# Swapping residues in a nanobody against a Marinicauda S4 domain protein

The target was an RNA-binding S4 domain-containing protein from Marinicauda.

Target sequence: MPQALGIQPGHRRREGVSEAGLDKPSSQRCDLWLFRARFFKSRAAATRFVDAGHVRVDRFGQIQRIERASFAVRPADILIFVIGQTALRLRVEDLADRRGPAREAQALYERLDQTM

Starting nanobody, numbered sequentially rather than by an antibody scheme: QVQLVETGGGLVQTGGSLRLSCKASGRTDSITFVGWFRQAPGKERDFVAKINWVYGRTTYADSVKGRFTISRDNASNMVYLLMNNLKPEDTAVYYCAANARASGSPRSYDGYTYWGQGTQVTVSS

Here is the predicted structure of the unmutated complex.
Amino acid sequence: MPQALGIQPGHRRREGVSEAGLDKPSSQRCDLWLFRARFFKSRAAATRFVDAGHVRVDRFGQIQRIERASFAVRPADILIFVIGQTALRLRVEDLADRRGPAREAQALYERLDQTM
Amino acid sequence: QVQLVETGGGLVQTGGSLRLSCKASGRTDSITFVGWFRQAPGKERDFVAKINWVYGRTTYADSVKGRFTISRDNASNMVYLLMNNLKPEDTAVYYCAANARASGSPRSYDGYTYWGQGTQVTVSS
């Protein structure tokens, strides 16, 4: 990996905002992640869904129910939930800094249920 | 459909450098990950590096960490593998791979759907 990370980019940003992934978070709220991954059209819908206990996480082989929408998901977590009639098992691949178009959302996870 | 074409292979001395290029074309809007793999004669195809096509997160095999750098240029649909401090054990055919959607690990060859033809890298003593 390059060691030249002490240089400034040619343009200024608000402190704490990542443009190149140099300060990427290691975790992200479950409701926010689900919203940015486009499983819900609004943050409020994602928050209500997670707070209602509809999401389980498999982390290190340990499955638990997520009790609060603020639960921090991490890369490699497997999220398990049902939307409508569709059961989903998703491995978290990355964390987003925005809700982007569908391709960006699809890059945030690997669907495991497509092998069933 | 996605087509991948690798270029940049060749013969190089131990300690030298090469940059491999992979041009993606076709339905590139379906790509989520791009990886580099290599296969030495008589060996299985081994993971080298991957990049999240969208978010830029990179991952490397332990044997190449600190020597190889994967990068992308989304505007040109190019992925690069810069290989520094090359060693004879790096000699292999190098393949670019793209994963539009996979059930397996993006660190495994069976998690990738699209493959290039390969480019030979030979590192002489």

Nothing was measured in a lab; every structure and binding effect here is a prediction.

## Round 1: R101Y, S105A and R107Y

The CDR3 swaps R101Y, S105A and R107Y greatly improved predicted binding over the start, giving a new reference. Binder Arg101 had only grazed target Gln114, whereas Tyr101 lay against the target's helical Ala102, Arg103 and Gln106. Binder position 107, previously unengaged, gained contact with target Thr86 and a backbone hydrogen bond to target Arg111; position 105 stayed peripheral. The rings plausibly added packing, though the pose also shifted and no swap was isolated.

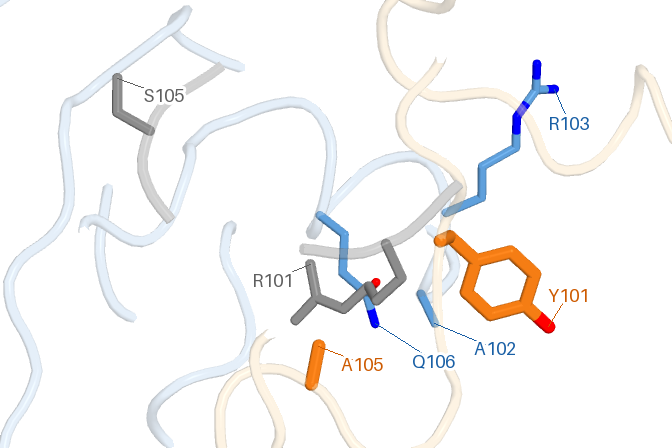
R101Y and S105A by target Ala102, Arg103 and Gln106, with the old binder overlaid on the new pose (old side chains gray, new orange, target blue). Here and below, any dashes link polar atoms that lie close in one sampled model; the discussion ignores those that don't recur across predictions.

## Round 2: V54I, Y101R and A102P

V54I, Y101R and A102P were strongly disfavored by the calculation, so the reference stood. Binder Ile54 lost valine's contact with target Arg103, and binder Arg101 left target Ala102 and Arg103 to bond with the backbone of Gln106 and Tyr109. The binder's Pro102 lost alanine's backbone hydrogen bond to target Gln106, perhaps because proline lacks an amide hydrogen and constrains the loop.

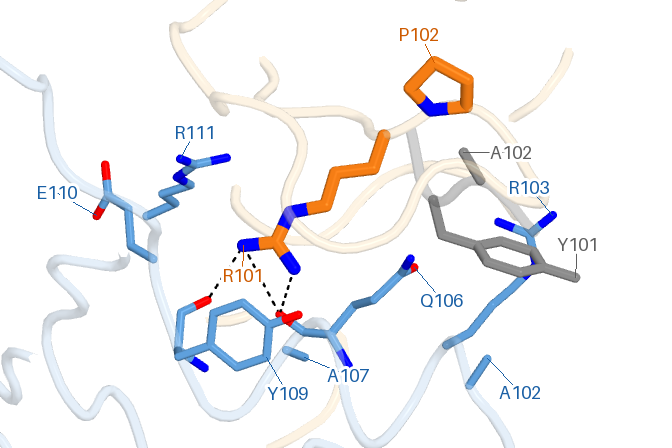
Y101R and A102P near target Arg103, Gln106 and Tyr109.

## Round 3: N99Q and A102V

With N99Q and A102V, predicted binding improved, and both joined the reference. Binder Gln99 hydrogen-bonded to target Glu110, which asparagine had hardly reached, suggesting that the extra length helped. Binder Val102 kept the backbone bond to target Gln106, while the binder's Lys50 and Tyr109 gained packing against target Glu110.

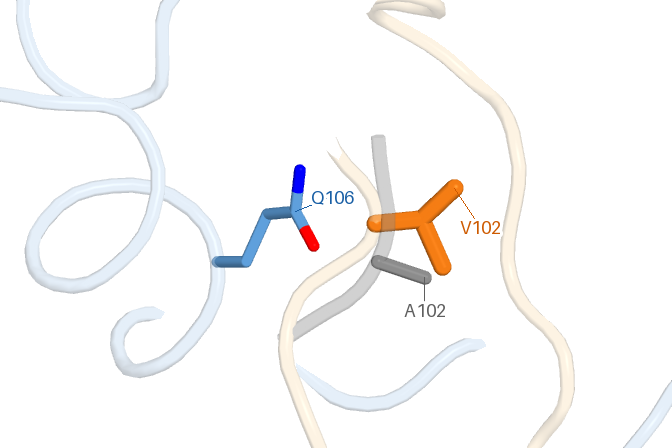
A102V beside target Gln106.

## Round 4: F33V and S108G

F33V and S108G were predicted to weaken binding greatly and were dropped. In CDR1, binder Phe33 had spanned target Glu93, Ala107 and Glu110; valine, probably too short, held none steadily. A new backbone hydrogen bond from binder Gly108 to target Arg111 apparently could not compensate.

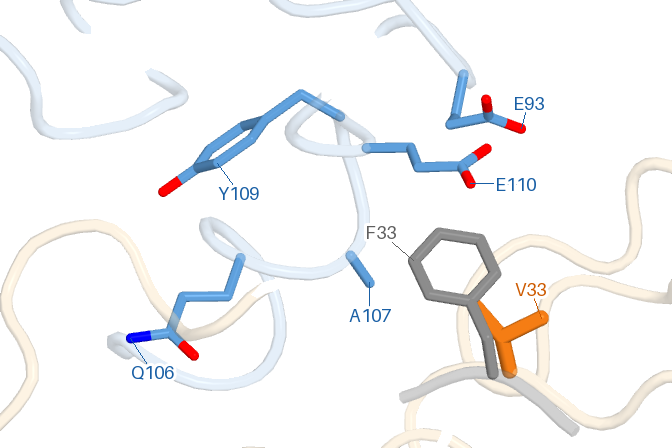
F33V facing target Glu93, Ala107 and Glu110.

## Round 5: S30D, F33S and Y107R

Combining S30D, F33S and Y107R reduced predicted binding, leaving the reference in place. Binder Ser33 lost the ring's contacts, and binder Arg107 kept its backbone bond but lost tyrosine's packing against target Phe39, Ile83 and Thr86. Binder position 30 still only brushed target Arg103. Removing two aromatic surfaces was the likely cost.

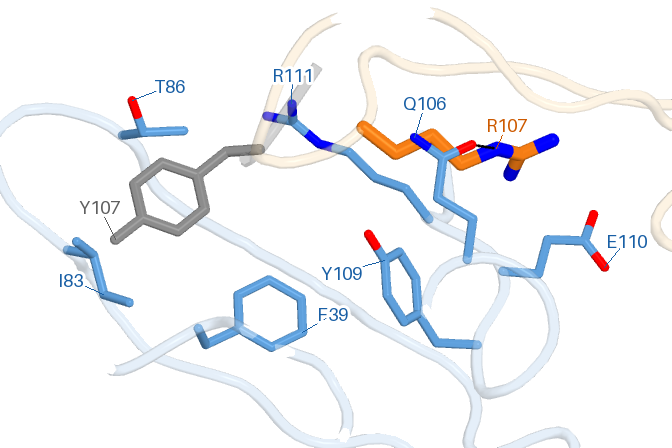
Y107R with target Phe39, Ile83, Thr86 and Arg111.

## Round 6: F33M and P106A

The pair F33M and P106A was disfavored by the calculation and set aside. Of phenylalanine's partners, binder Met33 retained only target Glu93, hinting that a flexible hydrophobic chain could not replace a flat ring. Binder position 106 stayed marginal. Three binder contacts with target Glu110 vanished, although binder Ser108 gained others nearby.

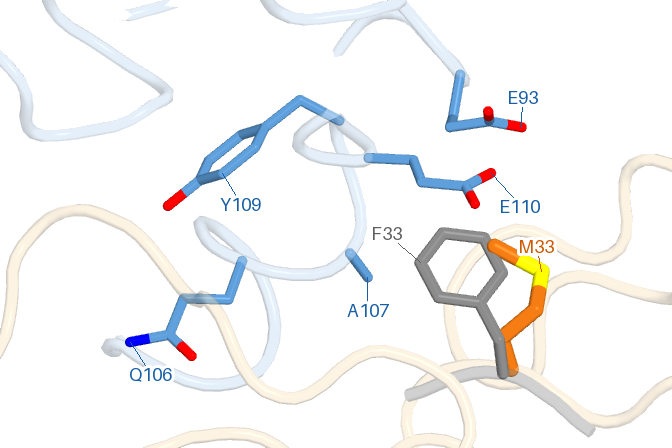
F33M near target Glu93, Ala107 and Glu110.

## Round 7: K50H, W53Q and Y109D

After K50H, W53Q and Y109D, predicted binding fell sharply, and the reference held. Binder Lys50 had formed salt bridges with target Glu93 and Glu110; the shorter, mostly neutral histidine only hydrogen-bonded to Glu93. Binder Asp109 lost tyrosine's packing against target Glu110, Arg111 and Gln114. Either loss could have mattered, while binder position 53 remained at the fringe.

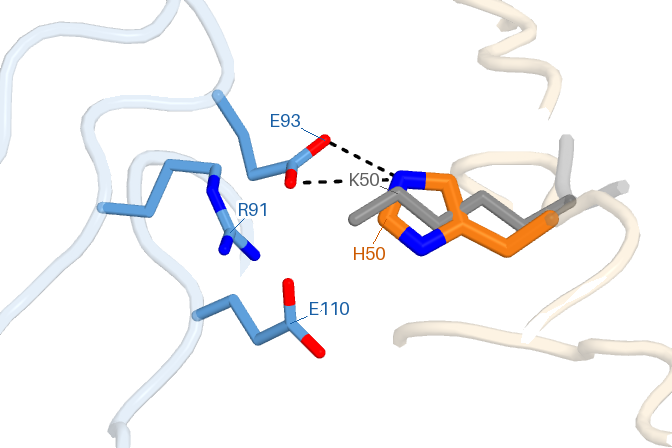
K50H among target Arg91, Glu93 and Glu110.

## Round 8: D29E and R57H

D29E with R57H reduced predicted binding and was not kept. Binder Glu29 preserved a backbone bond to target Arg103. Binder Arg57 had touched target Pro75, bonded to the backbone of Glu93 and formed a salt bridge with Asp94. Histidine merely skimmed the two acids, making it the likelier cause.

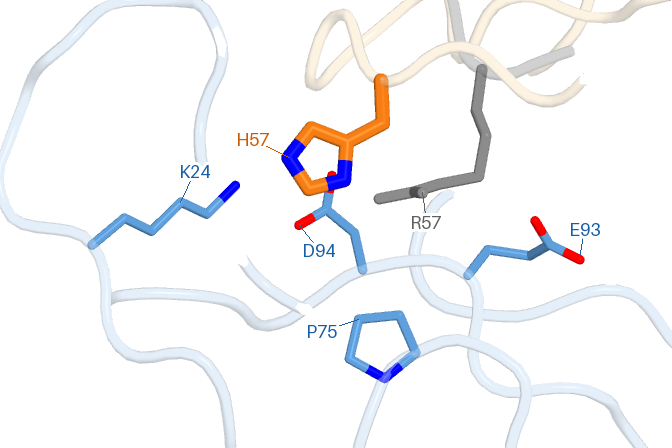
R57H by target Lys24, Pro75, Glu93 and Asp94.

## Round 9: T32I and D110P

T32I and D110P were predicted to strengthen binding and entered the reference. Binder Thr32 had rested only on target Ala107; the larger, nonpolar isoleucine also covered Arg103 and Gln106. Binder position 110 made no lasting contact either way, though proline may have shaped CDR3. As the pose shifted, binder Pro106 met target Phe39 and Leu88, and some contacts with target Glu110 disappeared, including binder Gln99's hydrogen bond.

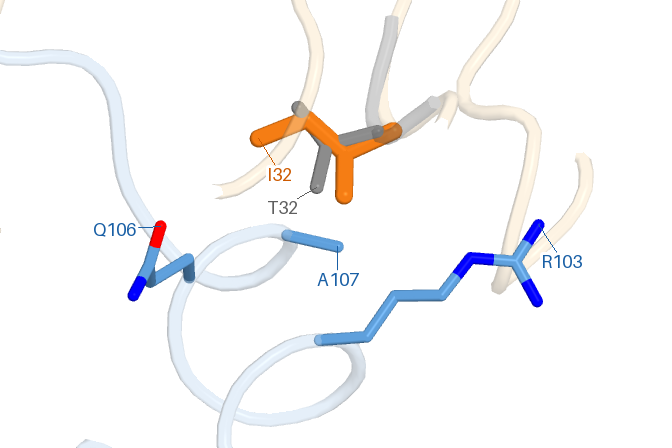
T32I against target Arg103, Gln106 and Ala107.

## Round 10: N52G and R57I

N52G and R57I greatly reduced predicted binding, and neither was retained. The binder could not be placed reliably, so its new contacts were unknown. Binder Asn52 had hydrogen-bonded to the backbone of target Ala107, and binder Arg57 had paired with target Asp94. Neither replacement offered a polar side chain, which may have left CDR2 unanchored.

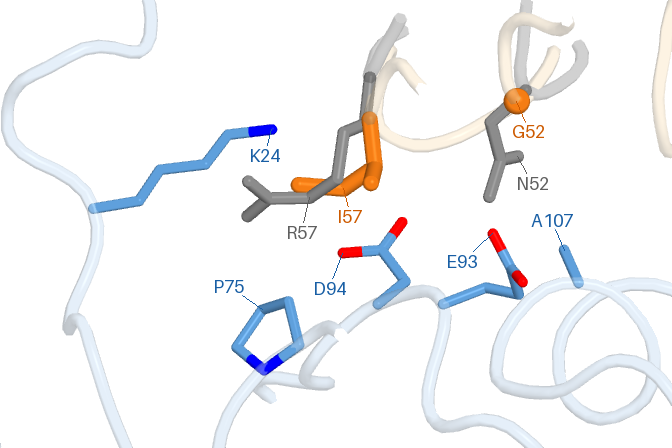
R57I and N52G with target Glu93, Asp94 and Ala107.

## Round 11: N52K and Y55F

For N52K and Y55F, the prediction was much weaker binding, so the reference stayed. Binder Lys52 traded the bond to target Ala107 for a salt bridge with Asp94. Binder Tyr55 had nestled against target Asp94, Glu104, Ala107 and Leu108 and bonded to Glu104's backbone; phenylalanine held none of these. The missing hydroxyl may have mattered, or lysine may have displaced the loop.

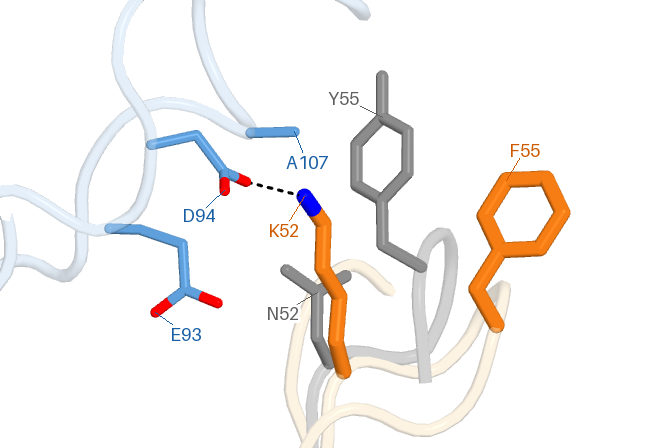
Y55F and N52K near target Glu93, Asp94 and Ala107, with the old binder overlaid on the new pose.

## Round 12: I32V and T59S

I32V and T59S left predicted binding essentially unchanged, and the reference was retained. Binder Val32 lost target Gln106 but still covered Arg103 and Ala107, and binder Ser59, like threonine, scarcely reached the target. A smaller branched hydrophobe seemed adequate at position 32.

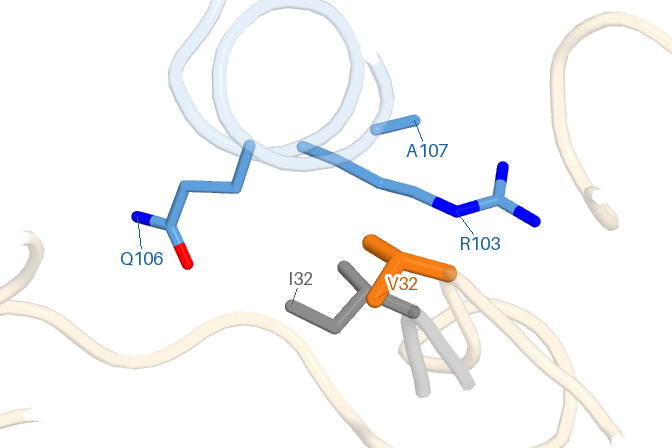
I32V beside target Arg103, Gln106 and Ala107.

## Round 13: D29Y and R57S

Introducing D29Y and R57S lowered predicted binding, and both were discarded. Binder Tyr29 kept the backbone bond to target Arg103. Binder Ser57 hydrogen-bonded to target Asp94 and the backbone of Glu93, but lacked arginine's salt bridge and packing. Neutral hydrogen bonds were apparently an incomplete substitute.

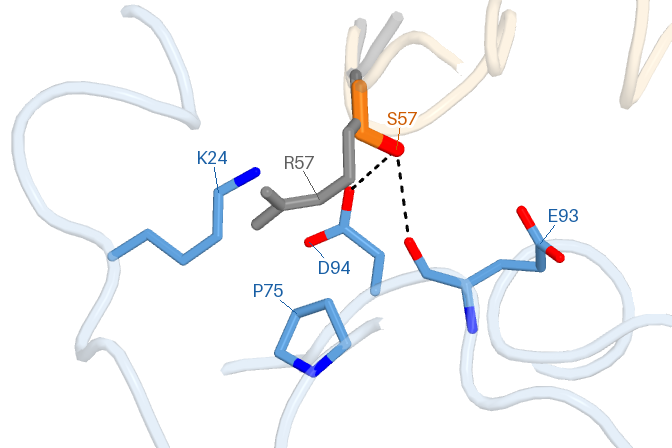
R57S facing target Pro75, Glu93 and Asp94.

## Round 14: T59Y and Y112H

T59Y and Y112H were heavily disfavored by the calculation and went no further. Binder Tyr59 gained hydrogen bonds to target Glu93, while binder His112 lost a faint contact with target Glu110. These contacts alone did not explain the drop; the pose also moved, rearranging CDR3's packing.

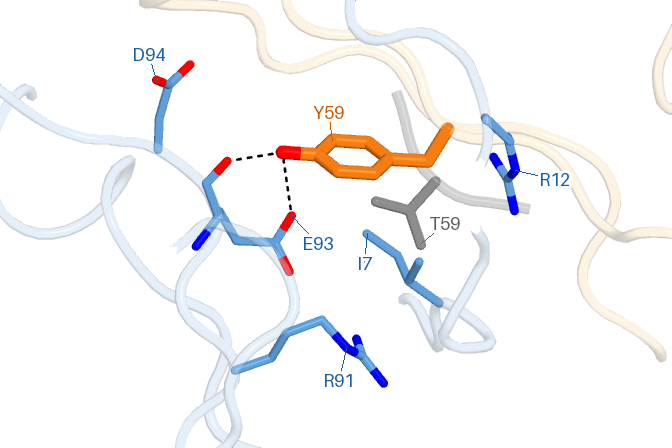
T59Y near target Arg91, Glu93 and Asp94.

## Round 15: R57K and Y101F

With R57K and Y101F, predicted binding was much reduced, and the reference remained. Binder Lys57 kept the positive charge yet only grazed target Pro75, Glu93 and Asp94. In a shifted pose, binder Phe101 still covered target Arg103 and Gln106 and added Ala102. This pointed toward a need for arginine's reach and branched tip, though neither swap was tested alone.

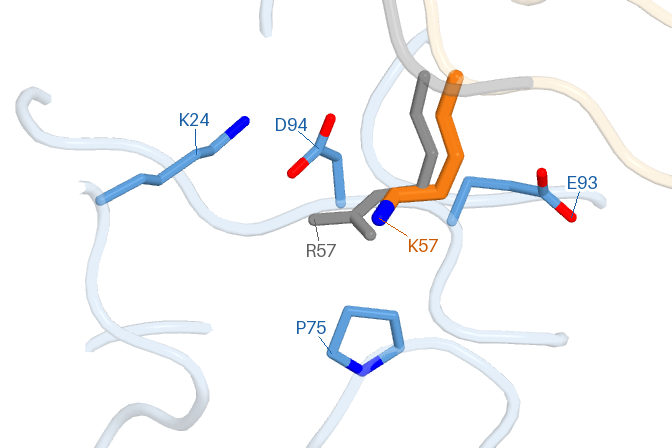
R57K by target Pro75, Glu93 and Asp94.

## The final design

The best design was the reference from round 9, carrying T32I, N99Q, R101Y, A102V, S105A, R107Y and D110P. Its predicted binding was greatly improved over the start, with a confidently modelled interface.

Final sequence: QVQLVETGGGLVQTGGSLRLSCKASGRTDSIIFVGWFRQAPGKERDFVAKINWVYGRTTYADSVKGRFTISRDNASNMVYLLMNNLKPEDTAVYYCAAQAYVSGAPYSYPGYTYWGQGTQVTVSS

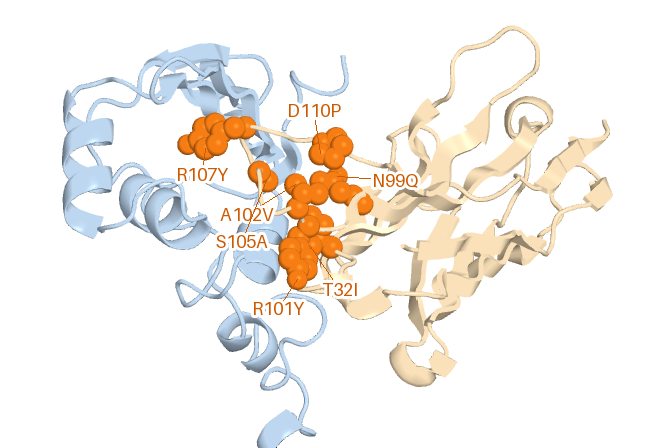
The final complex, with the target pale blue, the binder pale orange and side chains changed from the start as orange spheres.

## What this target wants

Along the target helix bearing Arg103, Gln106 and Ala107, the predictions favored nonpolar and aromatic cover from the binder: isoleucine or valine at 32, plus Phe33, Val54, Tyr55 and Tyr101. Binder Asn52 and Tyr55 added hydrogen bonds to that helix's backbone.

For the target's acidic Glu93, Asp94 and Glu110, they favored binder Lys50 and Arg57, despite nearby positive charges on the target. In CDR3, Pro106, Tyr107 and Tyr109 combined ring packing with backbone hydrogen bonds involving target Arg111.

The calculation disfavored every design that replaced binder Phe33, Asn52 or Arg57, as well as those with binder His50, Pro102 or Asp109. Because swaps always came in groups, these preferences remain inferences, but a new hydrogen bond or salt bridge did not by itself ensure better predicted binding.